# A minibinder against a Catenulispora DUF317 domain

A tryptophan in one of the target's strands marks this site, which also takes in charged and nonpolar residues from other strands and several loop prolines. The target is a DUF317 domain-containing protein from Catenulispora, and the binder has 90 residues.

Target sequence: MTGTSRTADDLFLTELSATLTGRGWNTDPVVTRELLGPAPEDGPSPRLAKFSHPEDDLRVAIRAWPGPVIADLCGTGWRADLTAAGSIAAALAAIDAAHAFSQHPEAGEQNRPVQQLLHEAGWTTSLDAHTAYGDELTWYSPDGTRRLRSSLEHPPARGWILACAPDFTENQTWTGNDSTPAAVIAALALT

Starting binder: MRYFFDEASDRLAFVLKEAKEKGMTAEELGGEVAYILFYDDIDVEDFDKLWKEYKNGKNSVITLIKLLKVLQNNPKFSYVIGKVNLEEFL

Backbone model:
């Protein structure tokens, strides 16, 4: 059972795993080889991998099969959906932002609010009051291809949802939680 | 999926709710459960055997119940599994 339905996923997985490996992230090389290629016809296990940064408390967890690719970037107390923008460039930018945050968590540039970064990039905002999830703030990209939403509810329900054209449906997963570094969220949204 | 969850137990509860409401294939549901276990480094004795039985087996519901029972013994998930009516999956 093989086909072209996996082409975009395979390209994402290939570049993600090659980049993490080339940057010296630790992984099981047998499991990493299993991320690529067609779904196993008689394989006993799902295709799963973790990459761990050698110095920072950063991990990338991947499910390549079965089903759609899942890739989570994880730090201390937070995580972010690397597939949120549908773009390997955005995923790699998020990883770079997480690394910068881990190196210098006290630096001012690492602690700028997401809203400020979006505003500087020309995003506009609107408040959606009284939704089923409370008050929600939505930011719209200048070219209209992306929307970033956050719940204004108090924790633990607070998080970020990035939605990209053409599908702005409510079936999008949360891109990050309340503790996800602003630079990581911004990298996913802006790249 | 609409929601990102900080706790594996909440992700599992969401996945089980979605499976009931939307109708997931055994492969889809098993894949979600496998990722949740893997993400939190939850070691499941004989996982590869159970997965093979689940993915390919005529008895996928029985095998799913076995996987869920393993999760009931894990403190991270006992709360969630206690809420799930396993008979609805039979």
């Amino acid at each position: 059972m093989t086909g072209t339905s996996r082409t975009a996923d395979d390209l994402f997985l290939t570049e993600l795993s090659a980049t993490l490996t080339g940057r010296g992230w630790n992984t099981d090389p047998v499991v990493t080889r299993e991320l690529l290629g067609p779904a196993p016809e008689d394989g006993p296990s799902p295709r799963l991998a973790k990459f761990s940064h050698p110095e920072d408390d950063l991990r990338v967890a991947i499910r390549a099969w079965p089903g759609p690719v899942i890739a989570d970037l994880c730090g201390t107390g937070w995580r972010a959906d690397l597939t949120a923008a549908g773009s390997i460039a955005a995923a790699l930018a998020a990883i770079d932002a997480a690394h910068a945050f881990s190196q210098h968590p006290e630096a001012g540039e690492q602690n700028r609010p997401v809203q400020q970064l979006l505003h500087e990039a020309g995003w506009t905002t609107s408040l959606d009051a009284h939704t089923a999830y409370g008050d929600e703030l939505t930011w719209y990209s200048p070219d209209g291809t992306r929307r970033l939403r956050s719940s204004l509810e108090h924790p633990p329900a607070r998080g970020w949802i990035l939605a990209c054209a053409p599908d702005f449906t409510e079936n999008q997963t949360w891109t990050g939680n309340d503790s996800t570094p602003a630079a990581v969220i911004a990298a996913l949204a802006l790249t | 999926m609409r929601y990102f969850f900080d706790e594996a137990s909440d992700r599992l509860a969401f996945v089980l709710k979605e499976a009931k409401e939307k109708g997931m294939t055994a492969e889809e549901l098993g894949g979600e459960v496998a990722y949740i276990l893997f993400y939190d480094d939850i070691d499941v004795e004989d996982f590869d055997k159970l997965w093979k039985e689940y993915k390919n087996g005529k008895n996928s519901v029985i095998t799913l119940i076995k996987l869920l029972k393993v999760l009931q013994n894990n403190p991270k998930f006992s709360y969630v599994i206690g809420k799930v009516n396993l008979e609805e999956f039979l």

Every structure and outcome here is a model's prediction, with no laboratory measurement behind it. Each design mutates the running best, and its mutations carry forward only if it replaces that binder.

## The N-terminal loop and helix 3

As a result of F4S and D6H, much predicted affinity is lost. In the starting binder's N-terminal loop, F4 lies against the target's R79, W174 and N177, and D6 hydrogen-bonds to N177. The variant cannot be placed reliably, so losing the ring, the carboxylate or both could be responsible.

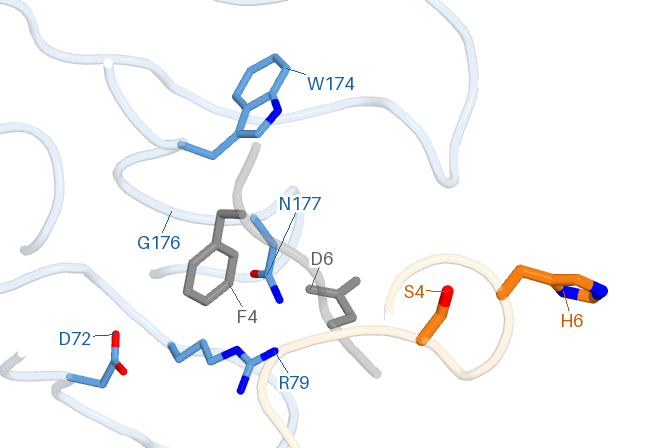
F4S and D6H overlaid on the earlier pose near target R79, W174 and N177, with old side chains gray, new ones orange and target residues blue. Dashes in these pictures mark polar contacts in a single prediction; the text follows the consensus of the predictions, so the two can differ.

In the D6S, E7L, W51E variant, predicted recognition is poorer than in the running best. S6 keeps the bond to target N177, and position 7 stays out of contact. Helix 3's W51 had covered target P44, S45, P46, W65 and P66. In a rearranged complex, E51 instead pairs with target R33 and bonds to the backbone of E34 and L35, probably a poor substitute for a broad ring against prolines.

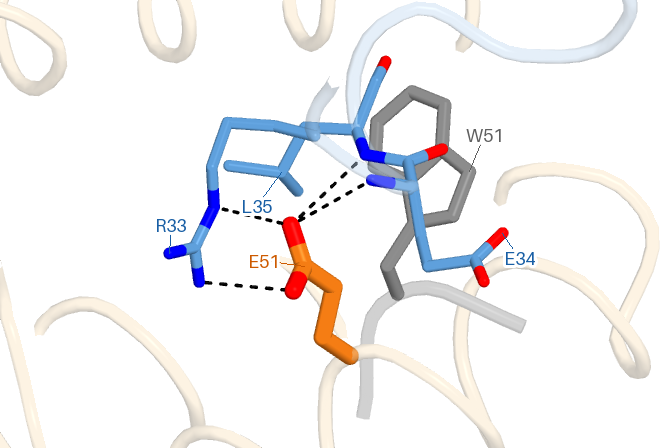
W51E beside target R33, E34 and L35, with the old binder overlaid on the new pose.

## Helix 2 and the N-terminal loop

By the model's reckoning, the A34N, Y35I, F38Y variant is a far weaker binder than the running best. On helix 2, A34 had touched target P46, and F38 had rested on L48, A49 and K50. Binder Y35 had spanned target A61, I62, R63 and I70 while hydrogen-bonding to D72, a dual role isoleucine cannot fill. No dependable pose emerges to separate the effects.

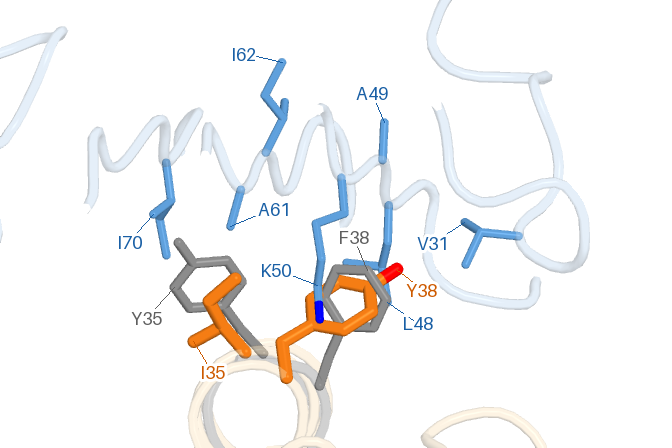
Y35I and F38Y among target L48, K50, A61 and I70.

With Y3I and F4Y, predicted affinity is sharply diminished. Both original rings contact target W174. Isoleucine removes one, and tyrosine adds a hydroxyl to the other, but the model finds no convincing arrangement that shows which matters.

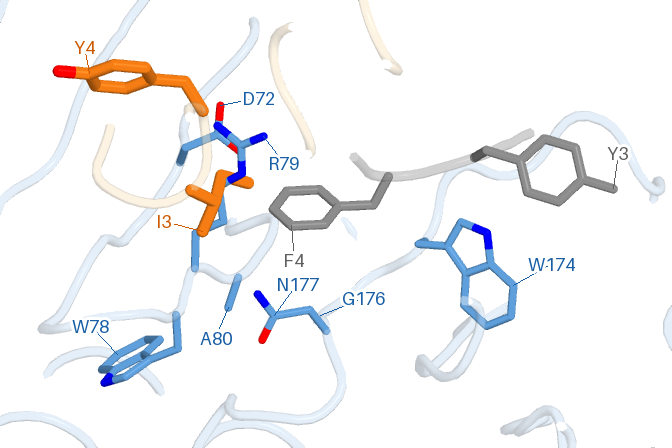
F4Y and Y3I overlaid on the earlier pose, near target R79, W174 and N177.

As a result of Y3Q, F38I and Y39E, predicted affinity is lost. Binder position 3 leaves target W174 for P156, while I38 meets V31 and L48 but gives up K50. Binder Y39 had covered target A61, D72, C74 and R79. E39 forms a salt bridge with R79 but brings negative charge near D72, which may be costly.

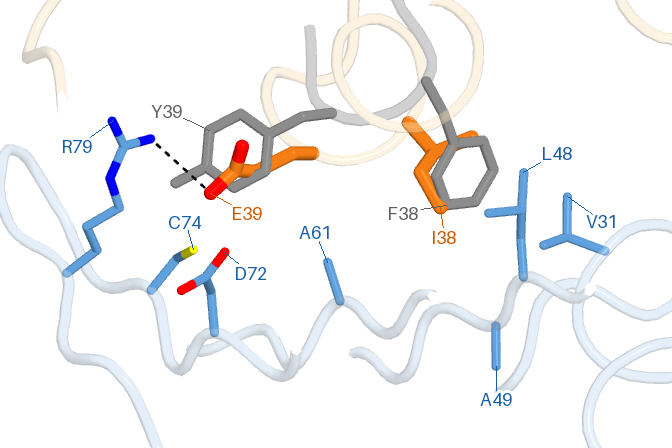
Y39E and F38I with target V31, L48, D72 and R79.

In the R2E, F5W, R11Y variant, modelled recognition is much poorer. Binder R2 and F5 had made backbone hydrogen bonds to target W174 and R79, respectively. Replacing R11 in helix 1 removes a positive charge near R79, yet the complex becomes uncertain, and the old contacts do not explain why.

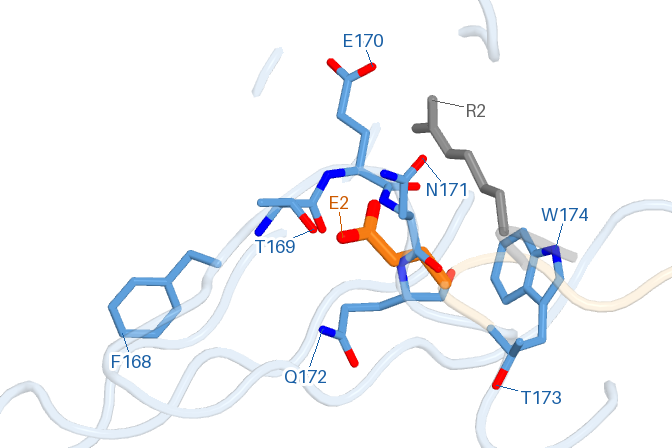
R2E overlaid on the earlier pose, near target E170, Q172 and W174.

By the model's reckoning, the D6E, F38L variant is a weaker binder than the running best. The longer E6 only grazes target N177, losing the hydrogen bond. L38 still meets target L48 and K50, but its backbone bond to K50 disappears, as do the backbone bonds from binder F5 to R79 and Y39 to K50. Either mutation could account for the decline.

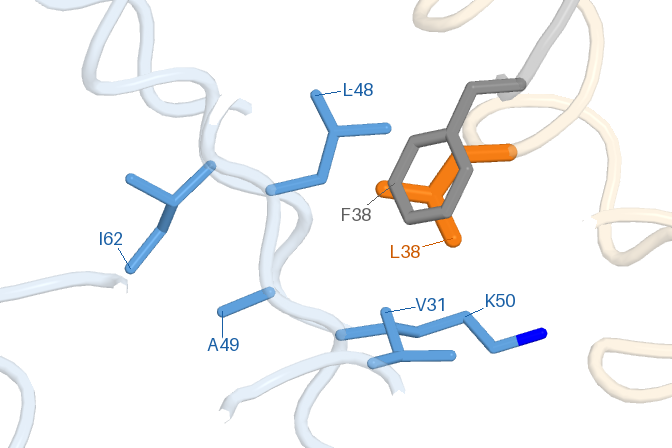
F38L beside target V31, L48, A49 and K50.

For R2E, F5H and D48E, predicted affinity falls far below the running best. The backbone-bonding positions 2 and 5 change again, along with helix 3's D48, which had hydrogen-bonded to target S45. The placement is unreliable, though the recurrence of R2E casts suspicion on that charge reversal.

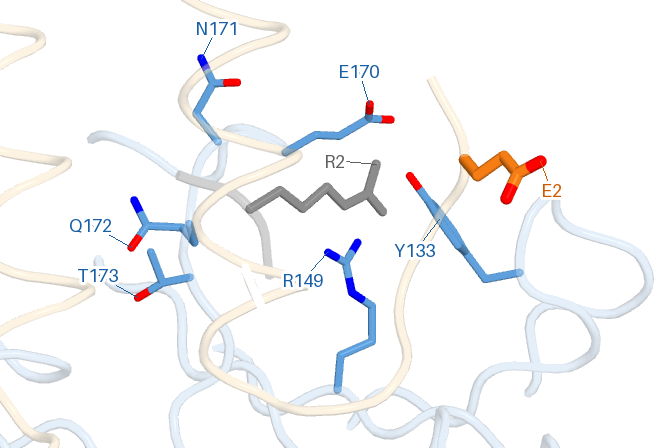
R2E overlaid on the earlier pose, near target R149, E170 and Q172.

As a result of R2K, Y35T and D48K, a large amount of predicted affinity is lost. Lysine preserves the charge at binder position 2 and reverses it at 48. Threonine is probably too short to reproduce Y35's reach across target A61, I70 and D72, but no trustworthy pose is available to confirm this.

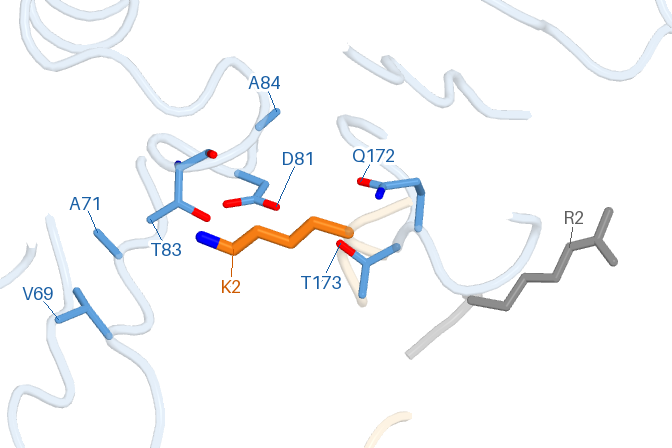
R2K overlaid on the earlier pose, near target D81, T83 and Q172.

## Helix 2 around the target's R63

In the K22R, E32H, Y35M variant, predicted recognition is far poorer. Binder K22 has no lasting contact to lose, whereas E32 had formed a salt bridge with target R63. Histidine lacks that negative charge, and methionine lacks Y35's ring and hydroxyl. The model cannot settle on a complex.

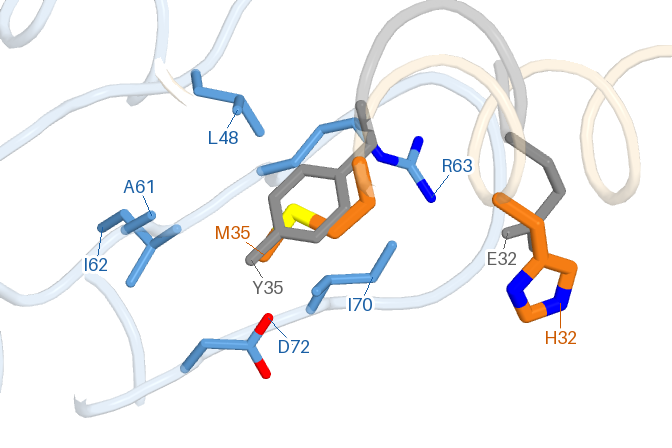
Y35M and E32H near target A61, R63, I70 and D72.

By the model's reckoning, the E27N, E32K, K52L variant is a much weaker binder. Binder E27 had touched target P66, and K52 had only brushed P44. K32 puts a positive charge where R63's partner stood, so repulsion is plausible, although the pose is too uncertain to show it.

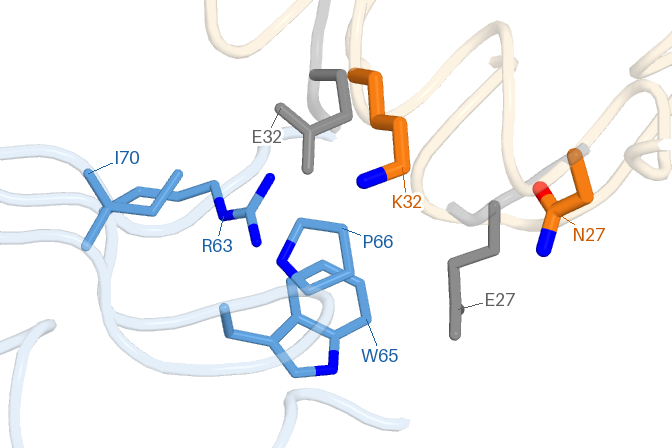
E27N and E32K overlaid on the earlier pose, near target R63, W65 and P66.

## Around the target's D72, R79 and K50

With F4M and Y39R, predicted affinity improves, and this design becomes the running best. M4 lies along target R79, A80, D81, T175 and G176 and pairs its backbone with W174. R39 retains the tyrosine's contacts with target A61, D72, C74 and R79, trading its hydrogen bonds for a salt bridge to D72. That pairing may outweigh the nearby positive charge of R79. Binder R2 also gains bonds to target T83 and Q172. Neither mutation can be credited alone.

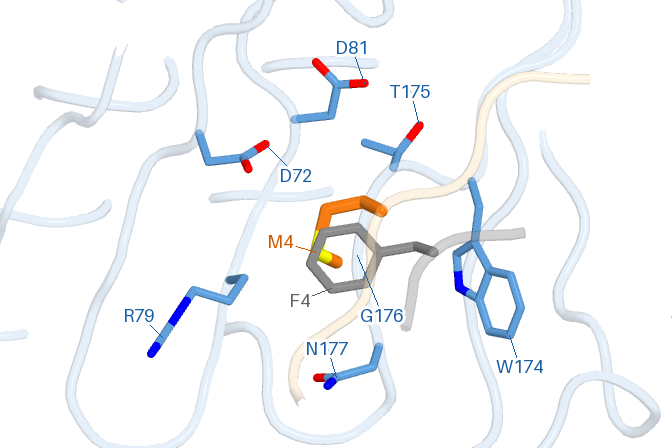
F4M among target R79, D81, W174, T175 and G176.

As a result of R2K, E32D and N59I, predicted affinity drops steeply from the new running best. D32 preserves the salt bridge to target R63, and binder position 59 remains out of contact. R2 had paired with target D81 and bonded to T83, Q172 and W174, whereas K2 merely rests against E170, Q172 and T173. Binder Y3's contact and M4's backbone bond with W174 also vanish, suggesting that arginine helps organize the loop.

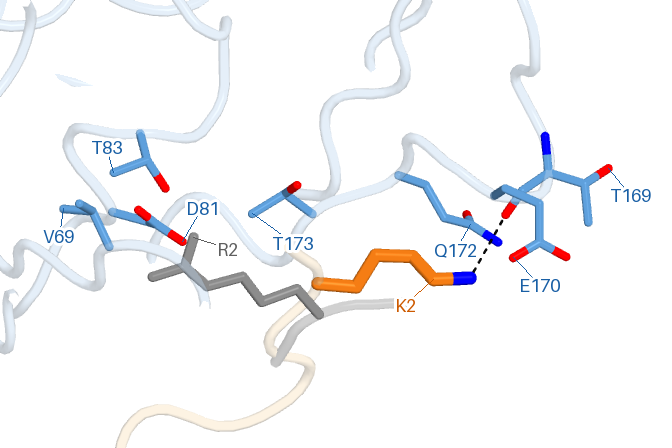
R2K with target D81, T83, E170 and Q172.

In the A34V, D40P variant, modelled recognition is much poorer than in the running best. Valine adds bulk where binder A34 meets target P46. Proline removes D40's salt bridge to target R79 and may distort the end of helix 2. No credible pose results.

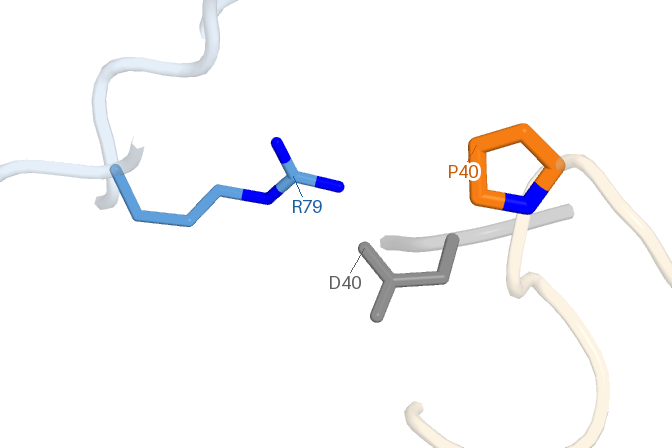
D40P overlaid on the earlier pose beside target R79.

By the model's reckoning, the A34V, D41G variant is a weaker binder than the running best. V34 still touches target P46, but G41, in the loop after helix 2, loses the aspartate's salt bridge to K50. Binder M4's backbone bond to target W174 also goes. The milder decline hints that D40P was more disruptive than D41G, while valine's own effect remains unknown.

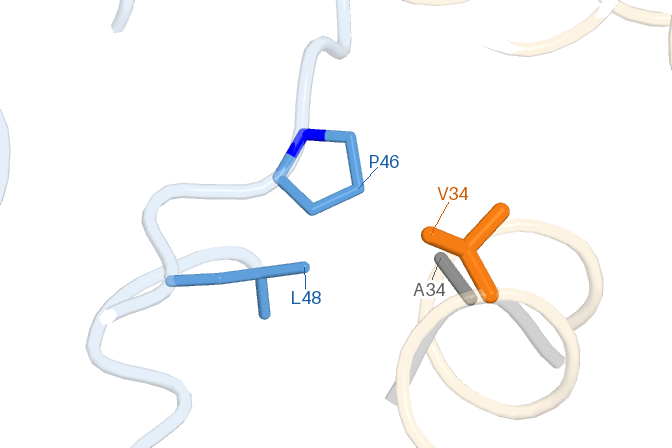
A34V beside target P46 and L48.

For M4F, F38L and D48L, predicted affinity improves, making this the running best. The restored F4 lies against target W174, giving up methionine's wider contacts. L38 adds target V31, loses A49, and keeps L48, K50 and the backbone bond to K50. Binder D48, by now without a regular partner, becomes a leucine against target P46, a sensible nonpolar match. Binder D6 also gains a salt bridge to target R79. F38L earlier accompanied a decline, so the gain belongs to the combination.

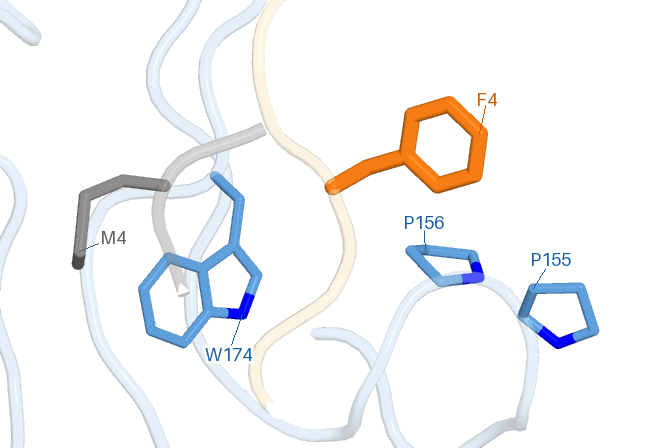
M4F near target P155, P156 and W174, with the old binder overlaid on the new pose.

As a result of R11Q and L38G, much predicted affinity is lost. Binder R11 had only skimmed target I70 and D72, and Q11 makes no stable contact. G38 keeps the backbone bond to target K50 but has no side chain to cover V31 and L48, and glycine may loosen the helix. The binder repositions, losing D6's bond to target N177 and Y35's contact with I62.

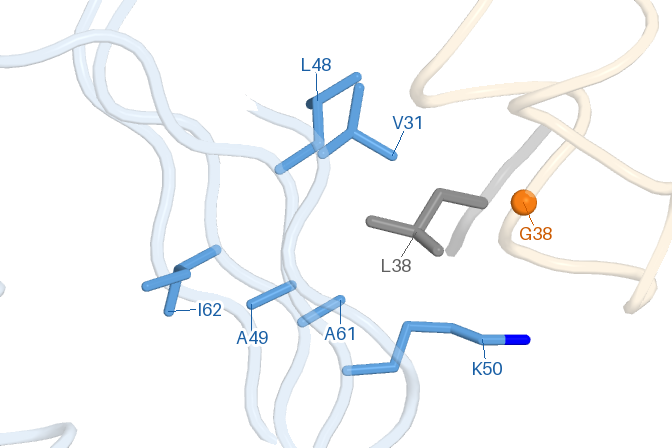
L38G beside target V31, L48 and K50.

## What the target wants

The best design overall comes from the M4F, F38L, D48L step. It differs from the start by F38L, Y39R and D48L, and is predicted to bind far better, with a confidently modelled interface.

Final binder: MRYFFDEASDRLAFVLKEAKEKGMTAEELGGEVAYILLRDDIDVEDFLKLWKEYKNGKNSVITLIKLLKVLQNNPKFSYVIGKVNLEEFL

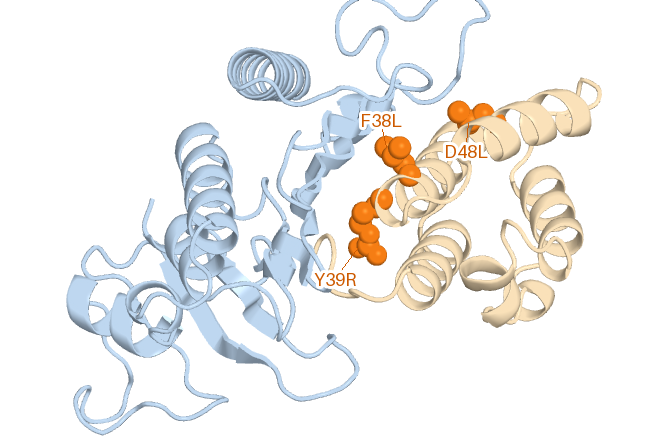
The final complex, with the target pale blue, the binder pale orange and side chains that differ from the start shown as orange spheres.

Because mutations come in groups, single-position preferences are inferences. On helix 2, the predictions favor tyrosine at 35, covering target A61, I62, R63 and I70 while bonding to D72. They favor a sizeable nonpolar residue at 38, such as leucine against target V31 and L48, and arginine at 39 near D72. Acidic residues at binder positions 32, 40 and 41 complement target R63, R79 and K50, respectively.

In the N-terminal loop, the predictions favor arginine at 2 near target T83 and Q172, phenylalanine or methionine at 4 beside W174, and aspartate at 6 for R79 and N177. On helix 3, they favor leucine at 48 against target P46 and retaining W51.

Designs are predicted to bind less well when they replace binder R2, D6, E32 or Y35, even with a similar residue, or enlarge A34. The same holds for those with glycine at 38 or 41, proline at 40, or glutamate at 39 or 51.